A nanobody against a conjugal transfer protein, side chain by side chain

The starting design was a nanobody set against a patch of helices and loops on a conjugal transfer protein from Gilliamella. Every structure and binding outcome here is a prediction, with no laboratory measurement behind it.

Target sequence: MKSFSKKFLILLTLCCFSSSSFSNEISYEPSINSNDPCTVFICMAGKVKGISSSECSAPTKKFFSIVSKKHGKFNGGRTSNARNGFLGQCSIADPSMINKIISKFGTLRH

Starting nanobody: DVQLVESGGGLVQPGGSLRLSCAASGRTSSIKSMGWFRQAPGKEREFIGAIILIFDDAYYALSEKGRFTISRDNSKNTLYLQMNSLRPEDTAVYYCAAVEHLSLYSVELVDYWGQGTLVTVSS

Folding the sequences together gives this model.
């Protein structure tokens, strides 16, 4: 029924090339929203402890992507405040741990 | 394909303590975080706390006042909830939860639930 892979091309008409062309179970595994303040908090808390995981790559990148400038230049104080405010949106984020994250990473460019 | 079985619930007087257990079995190698939720009568199921297995550290809902402690045994297949200084408002069904990813802080994230164990705090 390979010739009926033209009926699979029916499938193809729909899918076929489309993203459904390959099963990428792994790339669909992340139900984690890497921009979610709680996910970012969890990953940055791990980073404070020197622990890394491949699943924390994108949430960590989100944390460092939060930058604030003054007169067009990177500003560490504004950036630290913005990162603190972002983490504070997470209802499980312990303020003491937020303070540790910000103390260690809050003014870093990346 | 993961089974979670809670135990240790029961009736306790105010000020008392209980230790809940959650035994995990089945395809447990896929589990990355485990935690506890509870549901009081007439309320939504609420997050208590969780542990990320590779971090081996627990974190808790901010509403938690430090009376509860999450830990696990050396096998890493059993999760505990130590509850101290219990009050009538702690009366609830307590649920074990597990996820195949790092983040566990809300009901919507949970992959596997236990059946729940009832804790009643009453004189």
């Amino acid at each position: 029924m390979k010739s009926f892979s033209k009926k699979f091309l029916i499938l193809l008409t729909l899918c076929c090339f489309s993203s459904s062309s390959f099963s990428n179970e792994i790339s669909y595994e992340p139900s984690i929203n890497s921009n979610d303040p709680c996910t970012v908090f969890i990953c940055m808390a791990g980073k404070v402890k020197g622990i890394s995981s491949s699943e924390c790559s994108a949430p960590t990148k989100k944390f460092f992507s939060i930058v604030s400038k003054k007169h067009g230049k990177f500003n560490g104080g504004r950036t630290s405040n913005a990162r603190n405010g972002f983490l504070g949106q997470c209802s499980i984020a312990d303020p003491s741990m937020i303070n540790k994250i910000i103390s260690k990473f809050g003014t870093l460019r990346h | 394909d993961v089974q979670l079985v809670e135990s240790g619930g029961g009736l306790v007087q105010p000020g008392g303590s209980l230790r809940l257990s959650c035994a995990a079995s089945g395809r447990t190698s896929s589990i990355k975080s485990m935690g506890w939720f509870r549901q009081a009568p007439g309320k939504e199921r609420e997050f208590i706390g969780a542990i990320i297995l590779i971090f081996d550290d627990a974190y808790y809902a901010l509403s938690e006042k430090g009376r509860f402690t999450i830990s696990r045994d050396n096998s890493k297949n059993t999760l505990y909830l130590q509850m101290n200084s219990l009050r009538p408002e702690d009366t609830a069904v307590y649920y074990c939860a597990a996820v195949e990813h790092l983040s566990l802080y809300s009901v919507e994230l949970v992959d596997y639930w236990g059946q729940g164990t009832l804790v009643t705090v009453s004189s």

Residues are numbered sequentially along each chain, not by an antibody scheme. The binder's CDR2 loop laid I52, F55 and Y59 across a largely hydrophobic surface formed by target I42, G46, I51 and I92, with framework residue F47 also meeting I92. Salt bridges joined binder K32 to target E55 and binder D57 to target K49. From CDR3, H101, S103 and Y105 hydrogen-bonded to target S31, T39 and D36, respectively. Each design was compared with the best so far, called the reference.

The first design made V99→R in CDR3, where the valine had no steady contact with the target. Predicted binding went up, and this became the reference. The arginine hydrogen-bonded to the backbone of target S31, probably helped by its longer reach. Nearby, binder H101 and the backbone of L102 gained hydrogen bonds to target E55.

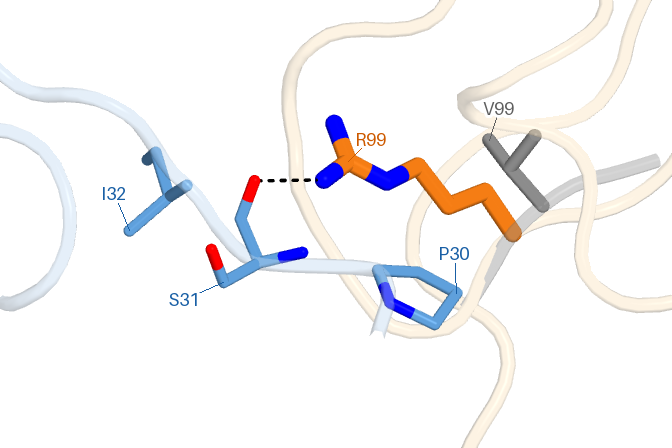
V99→R beside target P30, S31 and I32, with the old side chain gray, the new one orange and target residues blue. In every panel, a dashed line is a polar contact in that particular model; a bond that most other predictions lack is treated as absent in the text.

Binder S103 rested against target T39 and hydrogen-bonded to it. For the S103→L variant, the computed strength of binding shrank sharply. No reliable pose emerged, so it is only a guess that leucine was too bulky for the site.

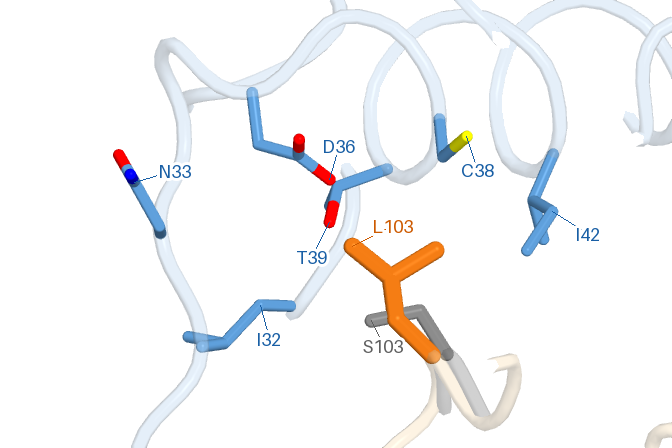
S103→L laid onto the earlier design's pose, near target D36, T39 and I42.

In CDR2, F55→L replaced a ring that lay against target I42, G46 and I51. The binder was predicted to bind worse. Leucine kept only I51, and the hydrogen bonds from binder R99 to target S31 and binder H101 to target E55 disappeared. The smaller side chain apparently could not span the patch.

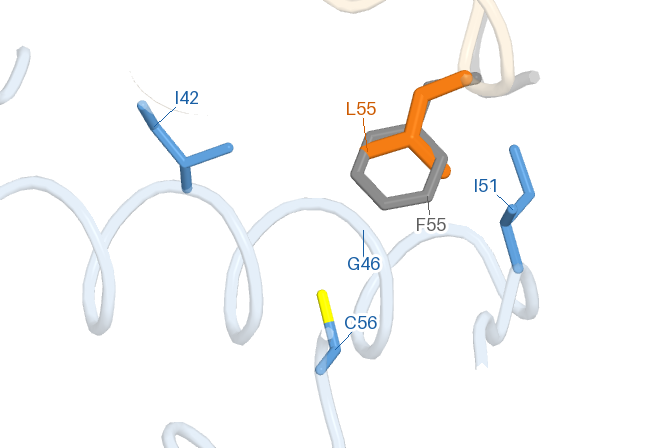
F55→L with target I42, G46, I51 and C56.

Y105→S removed a CDR3 tyrosine that hydrogen-bonded to target D36 and leaned on C38 and I92. Modelled binding went down steeply. The variant could not be placed with confidence, though losing nonpolar contact with target I92 may have contributed.

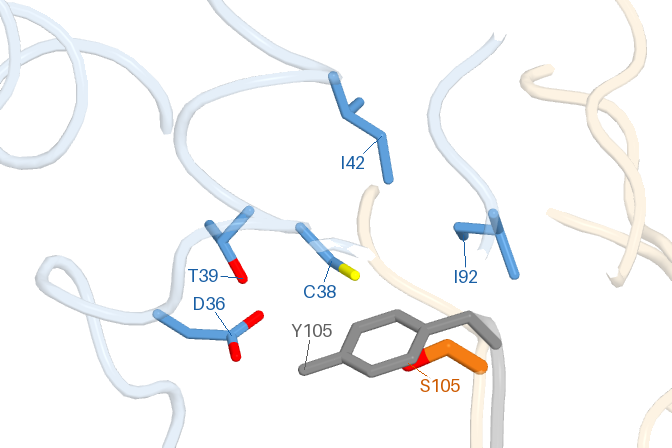
Y105→S with target D36, C38 and I92.

D57→E lengthened the CDR2 acid that paired with target K49. The predicted strength of binding persisted at about the same level, and the reference kept aspartate. Glutamate formed the same salt bridge, suggesting that extra length alone added little.

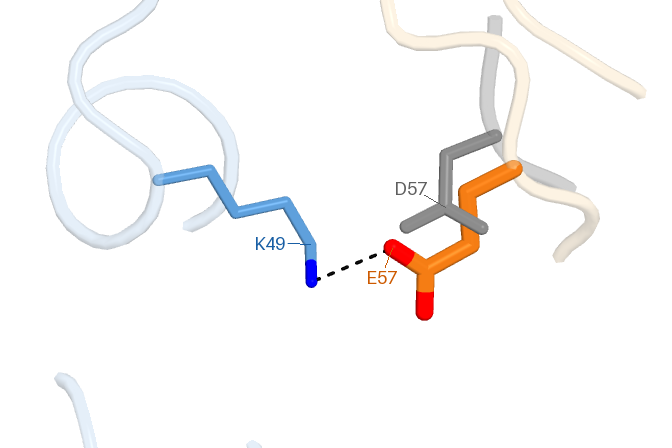
D57→E with target K49.

D57→W exchanged that acid, and its salt bridge to target K49, for a large aromatic ring. The binder was expected to bind far better, and this became the reference. Tryptophan lay against target F41, I42, A45, K49 and M97, while binder H101 gained contact with target I32. Covering this hydrophobic helical surface was probably worth more than an exposed charge pair, for which water competes.

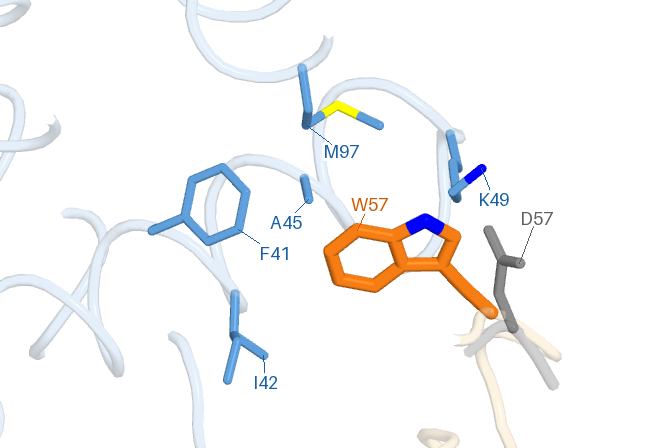
D57→W with target F41, I42, A45, K49 and M97.

Back in CDR3, H101→G stripped away a ring that touched target I32 and E55 and hydrogen-bonded to the latter. Computed binding fell a long way. Glycine only grazed E55, and binder L62 lost contact with target I92. Both the missing side chain and a floppier loop could have been responsible.

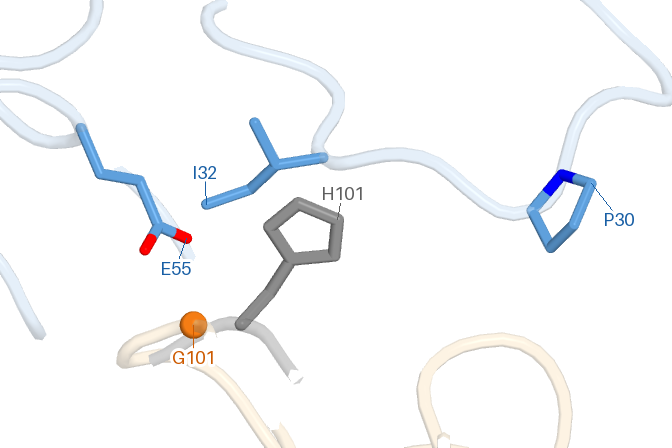
H101→G with target P30, I32 and E55.

Y105→F took just the hydroxyl from the tyrosine that bonded to target D36 and touched C38 and I92. The modelled strength of binding shrank greatly, and no trustworthy pose was found. Perhaps a ring this large suited the site only with a polar tip, but there were no contacts to confirm that.

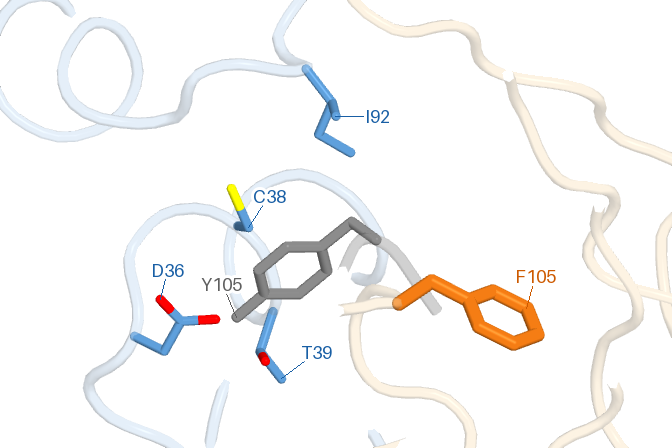
Y105→F overlaid on the earlier design's pose, with target D36, C38, T39 and I92.

R99→L put a hydrophobic side chain in place of the arginine bonded to the backbone of target S31. The binder was predicted to bind much worse. Leucine, whose side chain cannot donate a hydrogen bond, found no lasting partner, and binder W57 slipped off target I42.

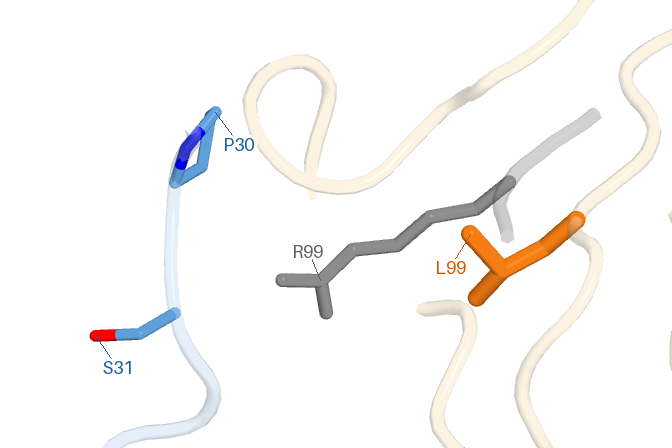
R99→L with target P30 and S31.

In the current reference, binder S103 only brushed target T39 and I42. With S103→R applied, predicted binding went far down. Arginine pressed against both residues and hydrogen-bonded to T39, and binder Y105 reached target I42, but binder H101 lost target I32. The contacts alone did not explain so large a drop; the added bulk may have strained the loop.

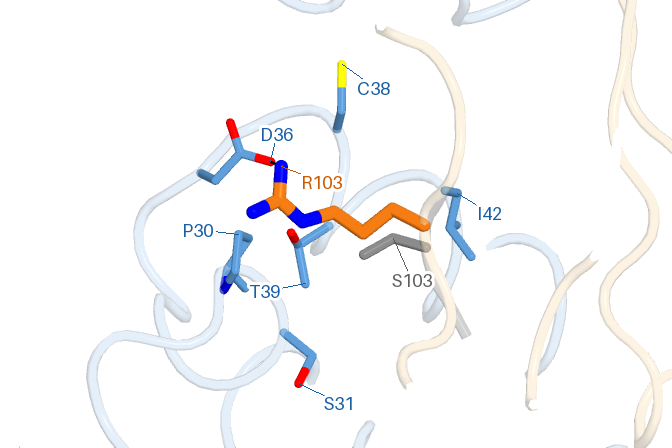
S103→R with target S31, D36, T39 and I42.

R99→T offered a short polar side chain where arginine reached the backbone of target S31. For this variant, the expected strength of binding shrank severely. Threonine made no stable target contact, and binder W57 lost target M97. Together with the valine and leucine results, this suggested that the position needed length as well as a hydrogen-bond donor.

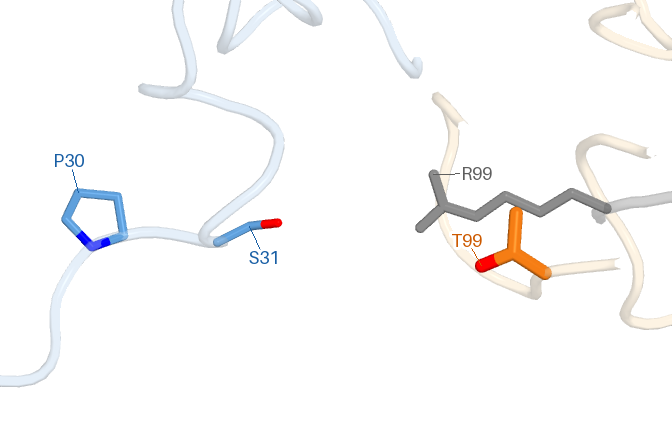
R99→T with target P30 and S31.

L102→N changed a CDR3 leucine that sat against target E55 and bonded to it through the binder's backbone. The variant was computed to bind far worse. Asparagine kept the backbone bond and added a hydrogen bond to target S53, but lost the packing against E55. The new polar contact seemingly did not repay the loss of a nonpolar side chain.

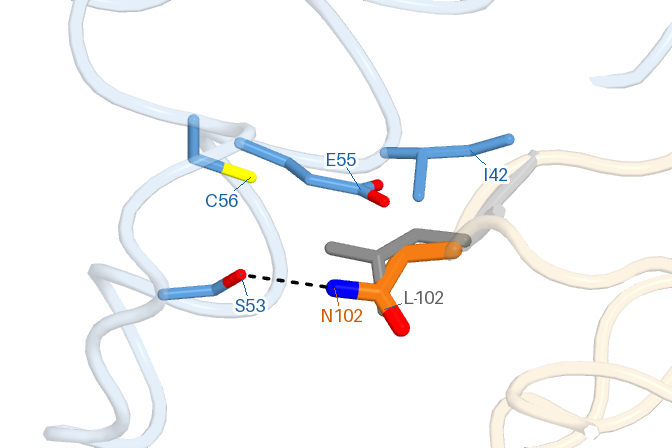
L102→N with target I42, S53, E55 and C56.

E108→M altered a CDR3 glutamate that had no regular partner on the target. Predicted binding stayed roughly flat, and the reference was unchanged. Methionine found no partner either, as might be expected outside the interface.

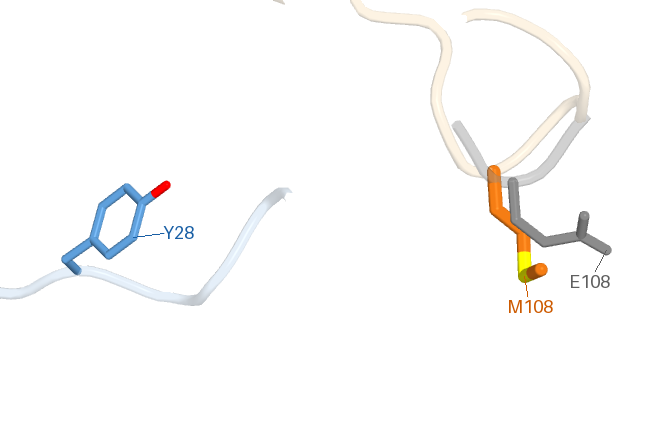
E108→M with target Y28.

F55→R brought a charge to the spot where phenylalanine covered target I42, G46 and I51. The computed strength of binding dropped heavily. Arginine kept I51 and bonded to the backbone of target G50. Binder I52, I54 and L102 gained contacts along the target loop holding I51 and S53, but I52 lost target I42, and binder W57 lost both F41 and I42. CDR2 appeared to have traded its hold on the helix for less useful loop contacts.

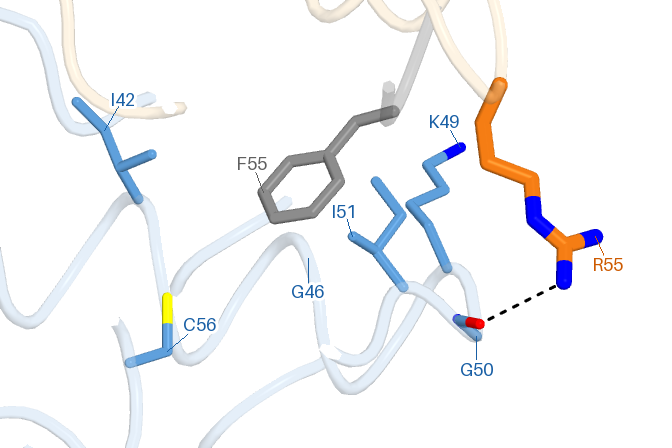
F55→R with target I42, G46, G50 and I51.

The next design combined L102→I/S103→G/E108→S. The leucine had lain against target E55, the serine had skimmed T39 and I42, and the glutamate had no steady contact. The binder was predicted to bind better, and all three substitutions entered the reference. Isoleucine preserved the packing and backbone bond with E55, glycine lightly touched I42, and the new serine stayed clear of the target. Binder K32 gained packing against target E55, while binder H101 and Y105 gained hydrogen bonds to the target's P30 backbone and T39, respectively. The loop may have settled more closely, but this design alone could not assign the credit.

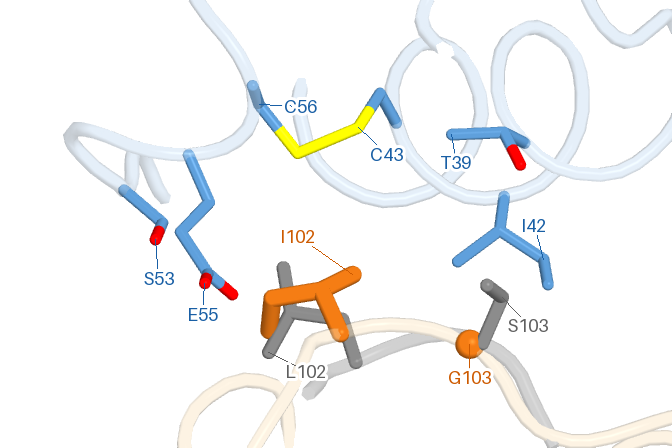
L102→I/S103→G with target T39, I42, E55 and C56.

G103→S restored serine where glycine made only glancing contact with target I42. Modelled binding went down, so glycine stayed. Serine touched and hydrogen-bonded to target T39, yet the contacts just gained by binder K32, H101 and Y105 vanished. This isolated a benefit of glycine, which probably gave its neighbours room or let the loop bend more easily.

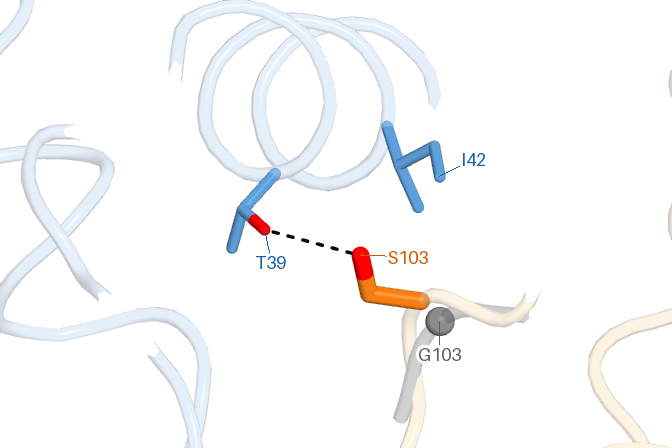
G103→S with target T39 and I42, the old binder laid onto the new pose.

Y105→T replaced a tyrosine that by now hydrogen-bonded to target D36 and T39 and touched C38, I42 and I92. The predicted strength of binding grew, making this the reference. Threonine kept only I92, and binder H101 lost its bond to target P30, so the contacts did not explain the gain. Threonine's methyl group may have supplied packing that serine lacked, although serine and phenylalanine had been tried in earlier versions of the loop.

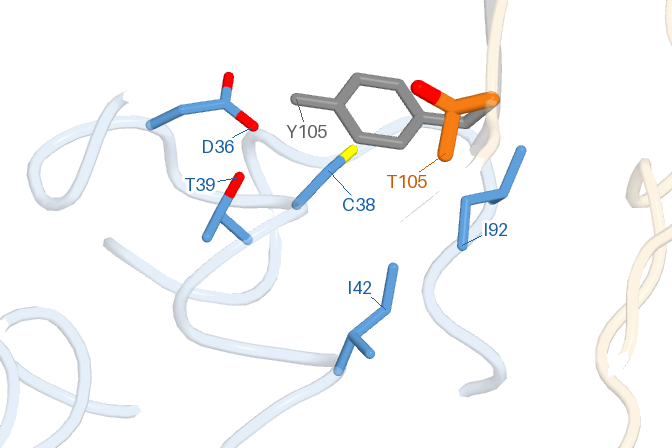
Y105→T with target D36, C38, T39, I42 and I92.

That design was the best overall. It carried D57→W/V99→R/L102→I/S103→G/Y105→T/E108→S, had a confidently modelled interface, and was predicted to bind far better than the start.

Final nanobody: DVQLVESGGGLVQPGGSLRLSCAASGRTSSIKSMGWFRQAPGKEREFIGAIILIFDWAYYALSEKGRFTISRDNSKNTLYLQMNSLRPEDTAVYYCAAREHIGLTSVSLVDYWGQGTLVTVSS

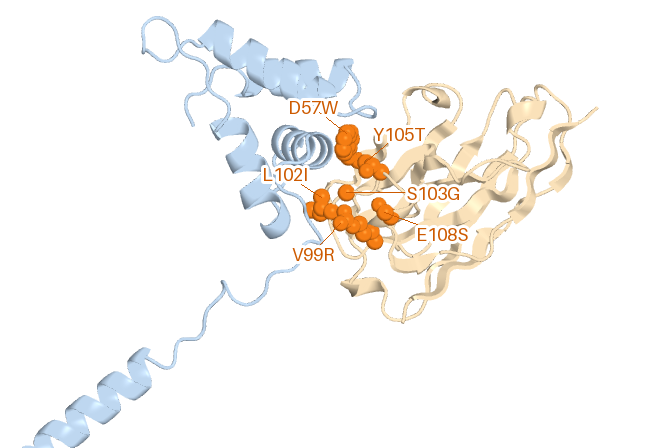
The whole final complex, with the target pale blue, the binder pale orange and side chains that differ from the start as orange spheres.

Against this target, the predictions favored aromatic CDR2 side chains over the helical surface around target I42. Tryptophan at binder position 57 gave the largest gain, and phenylalanine at 55 outperformed both leucine and arginine. Binder I52, Y59 and F47 extended the cover across target I42 and I92, while binder K32 and K65 formed salt bridges to target E55 and D94, though none of these supporting positions was varied.

In CDR3, the predictions favored arginine at 99 to reach the backbone of target S31, histidine at 101 against target I32 and E55, a branched hydrophobic residue at 102, and glycine at 103. In that loop, threonine was preferred to tyrosine at 105, while 108 seemed to matter little. The substitutions to avoid were shorter side chains at 99, glycine at 101, asparagine at 102, bulk at 103 and, at least in the earlier loops, serine or phenylalanine at 105.